# A nanobody at the loops of a Buttiauxella DUF1120 protein

The starting design is a 119-residue nanobody that sits against a surface made mostly of loops on its target, a DUF1120 domain-containing protein from Buttiauxella. All structures and outcomes here come from computational prediction, not from measurement.

Target sequence: MRFYMKKIILATLVAAATCSSYAAETTQLKVQGKLVAAACTPSLSDGGAVDFGDISVSALSATEVNQMGDKHITLTIECDSATKVGFTNEDTRKDTDPNISVKFDNGVVLGNPGNIFGLGQTAEGVGIGSYGIRVDSNNVTADGITTPIIYQQKDHAAGAGWTASAGTLQDSDFRTITVGDPTTPKAFITGVFPMTVAAAIQPTETLSLTDETALDGEMTFSLVYL

Starting nanobody: QWQLVESGGGLVQAGGSLRLSCTASGFTVSNVNSGWYRQTAGNEREWVAFIIREGITLYADSVKGRFTISRDNAKNTVYLQMNSLKPEDTAVYYCAAQRVINFIVTLYWGQGTPVTVSS

The predicted pose of the binder on its target:
């Protein structure tokens, strides 16, 4: 066992000078952030469901189209900041639509195939019925202010304009709907779009009802940033 | 060609009423969306009320319950009944109609009718 001797060597100072060529006393400022798209989020009341409940087949006409009356649902568009945004819609059950007229409680009748949507089909492939959707144009708000709804049709060519809307939805993303003065979209943080849904069911003699048959309408709502 | 002629403006005391008229020529008023805007000096025109071809009436929050828009198709005329008028309703009131050709929307404007609400 030999004694350990500590020696301070001048080579340590040279090594420290050499190390200072590689190890600098520095600090760093970092510029950070993320580039993100503007975010608006659509939501529907009642979990997105419009439910006509249990419908007794014995209460339906065998020979006449059965009008089921109105139901209500609200689309809300919530944005992180004031944003010009609208929406389109697409019927995912279009092929089931038998194109029967739909009557709203206020007397409006929709019968144009572009304005009515499919409710699904029976086990034998017969379209059960049609439904329509109308935005309640007098009750739409942008940031709590009653605001007109406006639409622009497909083929948004240069110079295409906006038209005041009665609120009727059209299939195949044909209409982009938003709020604004009758010609100009308005930016909002919160847009509230109350809607009325009406349905019609085919005469039961046309339907081959052997078992419980569900209404199976489905609509996709998509945001359009303007 | 399309023309819109406003009338019925004037001076009225606060709490009073006026009825504005907009007579259309060159088109049928029930076939278009039309309504009223107003403008104060140095400001942009502000939407007031609209009646769409389907007959639905729309109002700005500032006038809802006090103003009523209507149309008389036989006279080809749009009306704005203004009740419970306030000094802040003082403006030049313009009739407007939407013309749509090949998806291009053009607003046609009347000449304007001044309304003054004195305190």

Numbering runs sequentially along each chain, not by an antibody scheme. Of the nanobody's three binding loops, CDR1 supplies Asn33, which hydrogen-bonds to the backbone of target Ala164. CDR2 gathers around target Ala166, while CDR3 reaches target Gln153, Gly161, Trp162, Ala164, Pro182 and Thr183. Framework residues also take part: Trp47 rests against target Pro148 and Pro182, and Asp61 meets target Ile145 and Thr146.

Substitutions are always in the nanobody. Each mutant is made from, and compared with, the best design so far, called the parent sequence.

## CDR3 along the target loops

Per the model, p.Leu107Ile probably leaves recognition of the target intact. Both isomers lie against target Thr183, so this CDR3 contact seems indifferent to where the side chain branches. The parent sequence keeps Leu107.

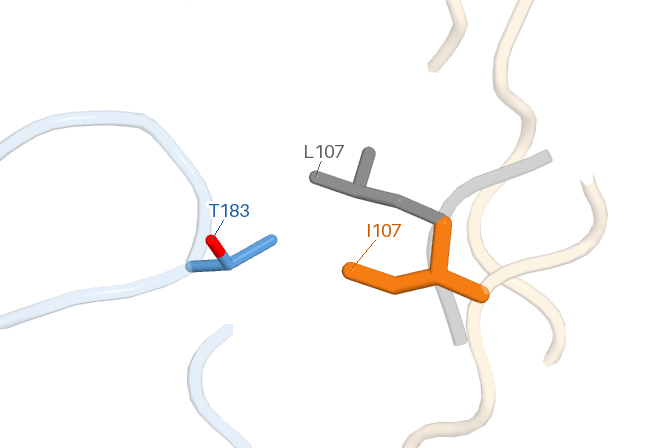
The p.Leu107Ile site beside target Thr183, with the old side chain gray, the new one orange and the target blue. These views use one predicted model apiece and draw its polar contacts as dashes; the text counts only contacts that most of the models share.

For p.Val105Thr, the model predicts greatly improved binding. Threonine keeps valine's shape and its contacts with target Gly161 and Trp162, while adding a hydrogen bond to target Thr163. Backbone pairing shifts too: Thr105 bonds to target Ala160, and nanobody Phe103 releases target Gly161. The new hydroxyl plausibly secures CDR3 against this loop, and Thr105 enters the parent sequence.

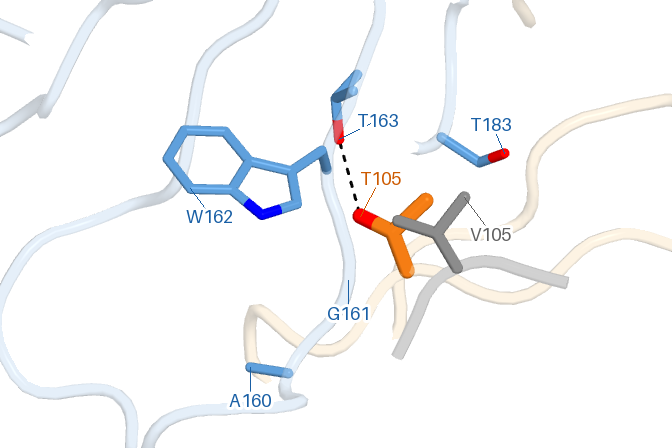
The p.Val105Thr site with target Ala160, Gly161, Trp162 and Thr163.

After p.Gln98Phe and p.Ile104Leu, predicted binding is far worse than that of the parent sequence. Gln98 in CDR3 ordinarily hydrogen-bonds to the backbone of target Trp162, Ala164 and Pro182, while Ile104 touches target Ala160. The mutant cannot be placed reliably. Phenylalanine's lack of an amide is a likely cause, although the two substitutions are not separated.

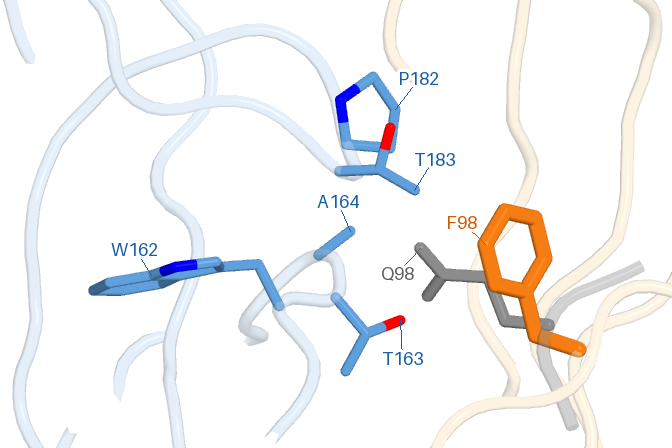
The p.Gln98Phe site among target Trp162, Thr163, Ala164 and Pro182.

## CDR1, CDR2 and the CDR3 tip

According to the structural model, p.Ile56Thr with p.Asn102Pro sharply decreases binding. In CDR2, Ile56 sits against target Ala166, which the smaller threonine only grazes. At the CDR3 tip, Pro102 loses asparagine's faint contact with target His156, and its neighbours Phe103 and Ile104 leave target Gln153 and Ala160. Either reduced nonpolar contact or proline's constrained backbone could be responsible.

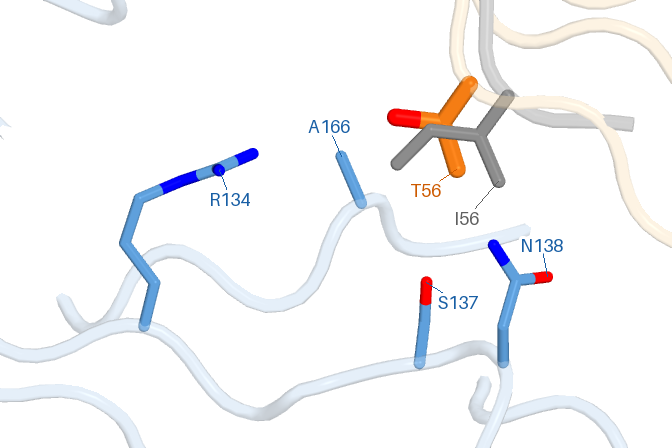
The p.Ile56Thr site near target Arg134, Ser137, Asn138 and Ala166.

The p.Asn33Arg mutant shows a large loss of predicted affinity. Asn33 offers a short amide to the backbone of target Ala164, whereas arginine yields no dependable bound arrangement. A long, charged side chain probably fits poorly so close to the target's main chain.

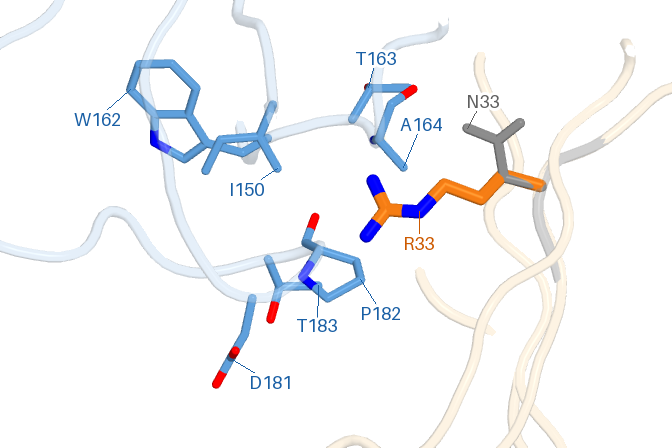
The p.Asn33Arg mutant laid onto the earlier design's pose, near target Trp162, Ala164, Asp181 and Pro182.

Per the model, combining p.Glu54Val, p.Asn102Leu and p.Phe103Asn probably impairs recognition. Val54 in CDR2 scarcely reaches target Ala166, where glutamate rests, and Leu102 finds no lasting partner. Asn103 still touches target Gln153 and His156, but the hydrogen bond from this position's backbone to His156 disappears. The cost may be shared between the two loops.

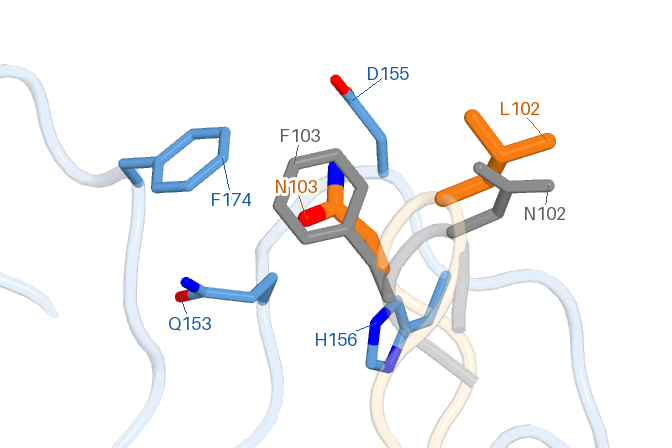
The p.Phe103Asn and p.Asn102Leu sites with target Gln153, Asp155, His156 and Phe174.

For p.Asn33Ile, p.Asn102Thr and p.Ile104Trp together, the model predicts severely impaired binding. In the parent sequence these positions meet target Ala164, His156 (faintly) and Ala160, respectively, but the mutant has no trustworthy placement. Isoleucine cannot reproduce Asn33's side-chain hydrogen bond, and tryptophan may crowd the tip, though neither explanation is isolated.

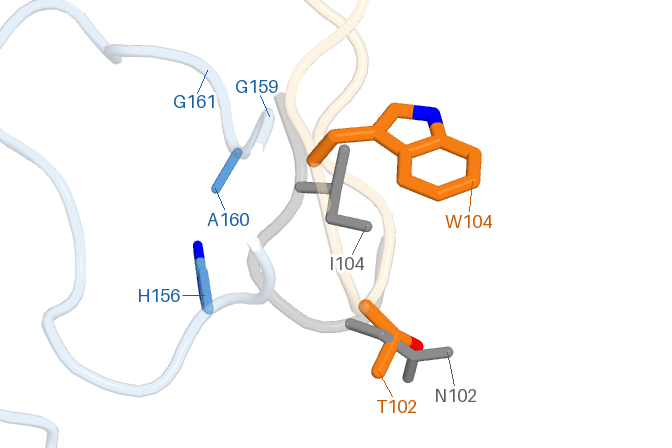
The p.Ile104Trp and p.Asn102Thr sites beside target His156, Gly159, Ala160 and Gly161.

After p.Ile104Val, predicted binding is on par with that of the parent sequence. Valine preserves the contact with target Ala160, suggesting that isoleucine's extra carbon contributes little. Ile104 stays in the parent sequence.

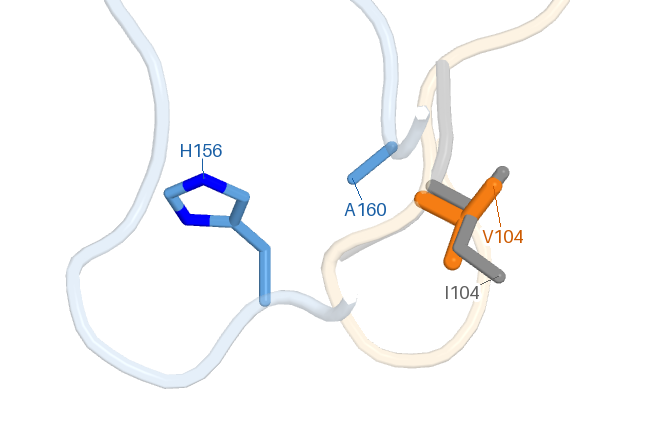
The p.Ile104Val site with target His156 and Ala160.

According to the structural model, the combination of p.Asn33Tyr, p.Phe103Glu and p.Leu107Thr greatly decreases binding. Tyr33 lies against target Ala164 and Pro182 but lacks asparagine's hydrogen bond. Glu103 keeps target Gln153 and loses His156, while Thr107 still meets target Thr183. Nanobody Trp47 also parts from target Pro182. New contacts, such as nanobody Tyr37 with target Asp181, apparently do not compensate.

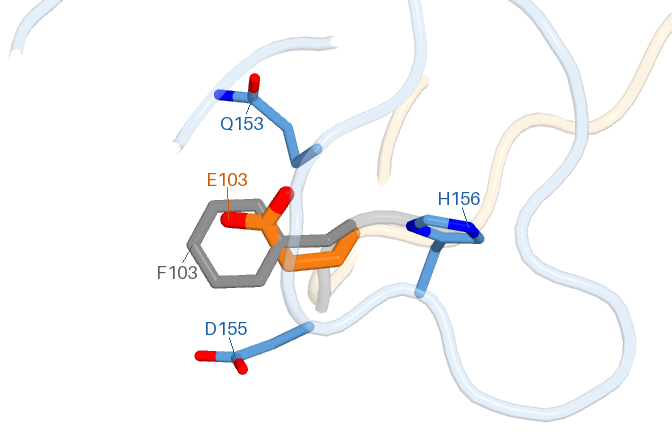
The p.Phe103Glu site near target Gln153, Asp155 and His156.

## CDR2 and CDR3 around target Ala164

The mutant carrying p.Glu54Val and p.Thr57Leu shows a loss of predicted affinity. Position 57 only brushes target Asn138 with either side chain, while Val54 again loosens the contact with target Ala166. Both mutants containing Val54 fare worse, which suggests, without proving, that glutamate's reach or polarity is useful.

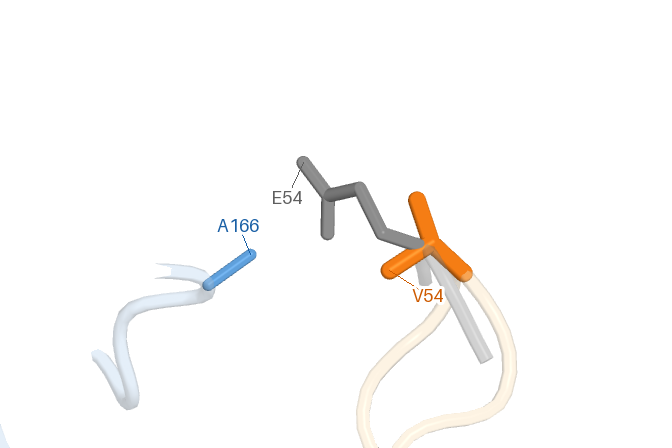
The p.Glu54Val site beside target Ala166.

Per the model, p.Gln98Ile probably impairs recognition severely. Isoleucine's side chain cannot make glutamine's hydrogen bonds to the backbone of target Trp162, Ala164 and Pro182, and no convincing complex emerges. Because this substitution comes alone, it supports reading Gln98 as a polar anchor.

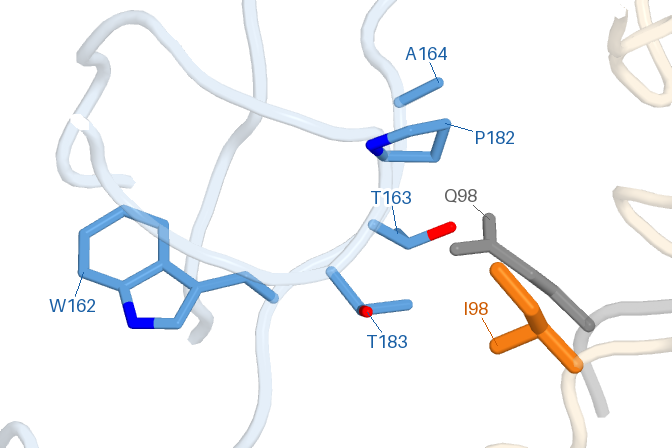
The p.Gln98Ile site among target Trp162, Thr163, Ala164 and Pro182.

For p.Ile52Phe, p.Asn102Met and p.Thr105Ser together, the model predicts much poorer binding. In the parent sequence, Ile52 contacts target Ala166, Asn102 skims target His156, and Thr105 bonds to target Ala160 and Thr163. The mutant's position is too uncertain to compare contacts. Phenylalanine may be too bulky, or serine, despite keeping the hydroxyl, may miss threonine's methyl group.

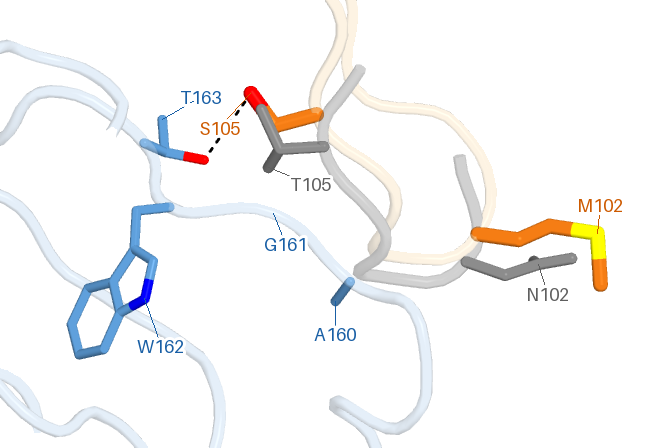
The p.Thr105Ser and p.Asn102Met sites with target Ala160, Gly161, Trp162 and Thr163.

After p.Ile52Leu, p.Ile104Thr and p.Leu107Val, predicted binding is better than that of the parent sequence. Leu52 reaches target Ala164 as well as Ala166. Thr104 retains target Ala160 and adds a hydrogen bond to the backbone of target Ala157, while Val107 stays on target Thr183. Nearby, nanobody Thr105 switches its backbone bond from target Ala160 to Gly161, and Phe103 trades packing against target His156 for Asp155. Both the added hydroxyl and the broader CDR2 contact could help, and all three substitutions are carried forward.

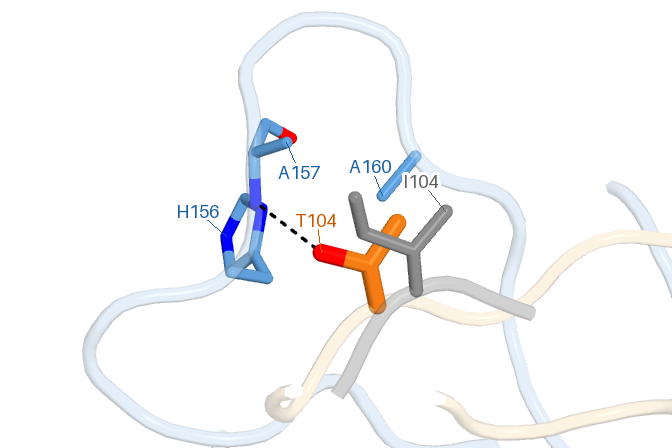
The p.Ile104Thr site beside target His156, Ala157 and Ala160.

According to the structural model, p.Thr57Leu with p.Leu58Tyr increases binding. In the parent sequence, Leu58 only grazes target Ser137, Asn138 and Pro148. Tyrosine settles against Ser137 and Pro148 and hydrogen-bonds to the backbone of target Ser165, which nanobody Leu52 now also touches. Position 57 remains marginal to target Asn138, so the contacts point toward tyrosine, although it is never tested alone. Both substitutions are kept.

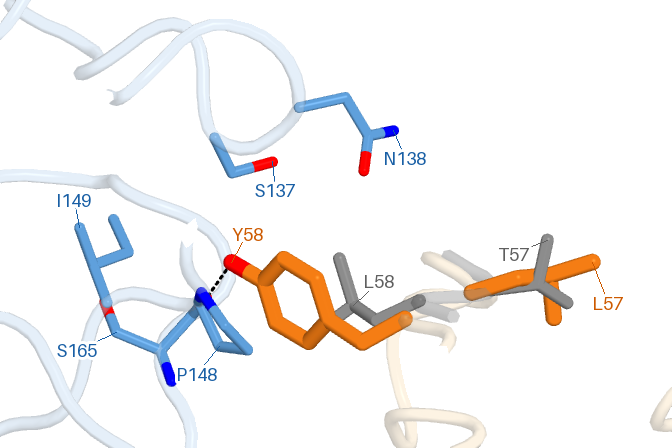
The p.Leu58Tyr and p.Thr57Leu sites with target Ser137, Asn138, Pro148 and Ser165.

## The interface as a whole

The best design carries p.Ile52Leu, p.Thr57Leu, p.Leu58Tyr, p.Ile104Thr, p.Val105Thr and p.Leu107Val. Its interface is modelled confidently, and its predicted binding is far better than the starting design's.

Final nanobody: QWQLVESGGGLVQAGGSLRLSCTASGFTVSNVNSGWYRQTAGNEREWVAFILREGILYYADSVKGRFTISRDNAKNTVYLQMNSLKPEDTAVYYCAAQRVINFTTTVYWGQGTPVTVSS

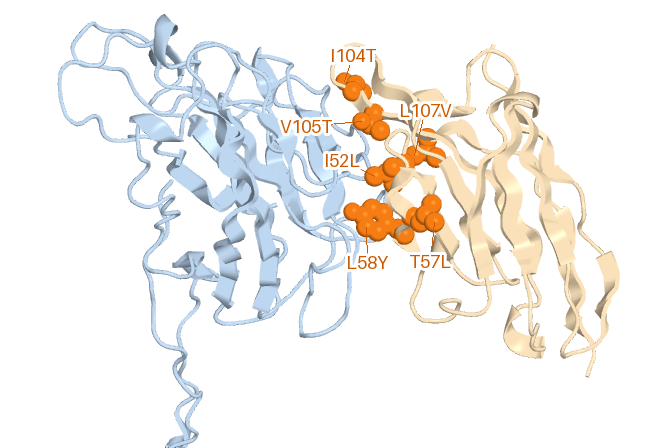
The final complex, with the target pale blue, the nanobody pale orange and side chains that differ from the start as orange spheres.

The predictions favor a binder that offers well-placed hydrogen-bond partners to the target's loops, especially their backbone. On the nanobody, that means amides at Asn33 and Gln98, plus Thr105 facing target Thr163, the one gain traced to a single substitution. Thr104 and Tyr58 fit the same pattern, though each arrives with other changes.

Around these polar contacts, the favored design keeps Trp47 and Phe50 against target Pro182, sets Leu52, Glu54 and Ile56 around target Ala166, and lays Phe103 against target Gln153, Asp155 and Phe174. Nanobody position 107 appears to accept several branched aliphatic side chains.

The predictions argue most clearly against arginine at position 33 and a hydrophobic replacement for Gln98. Combined substitutions also cast doubt on Ile33, Tyr33, Val54, Pro102 and polar replacements for Phe103. On this surface, extra bulk seems a poor trade for an existing hydrogen bond.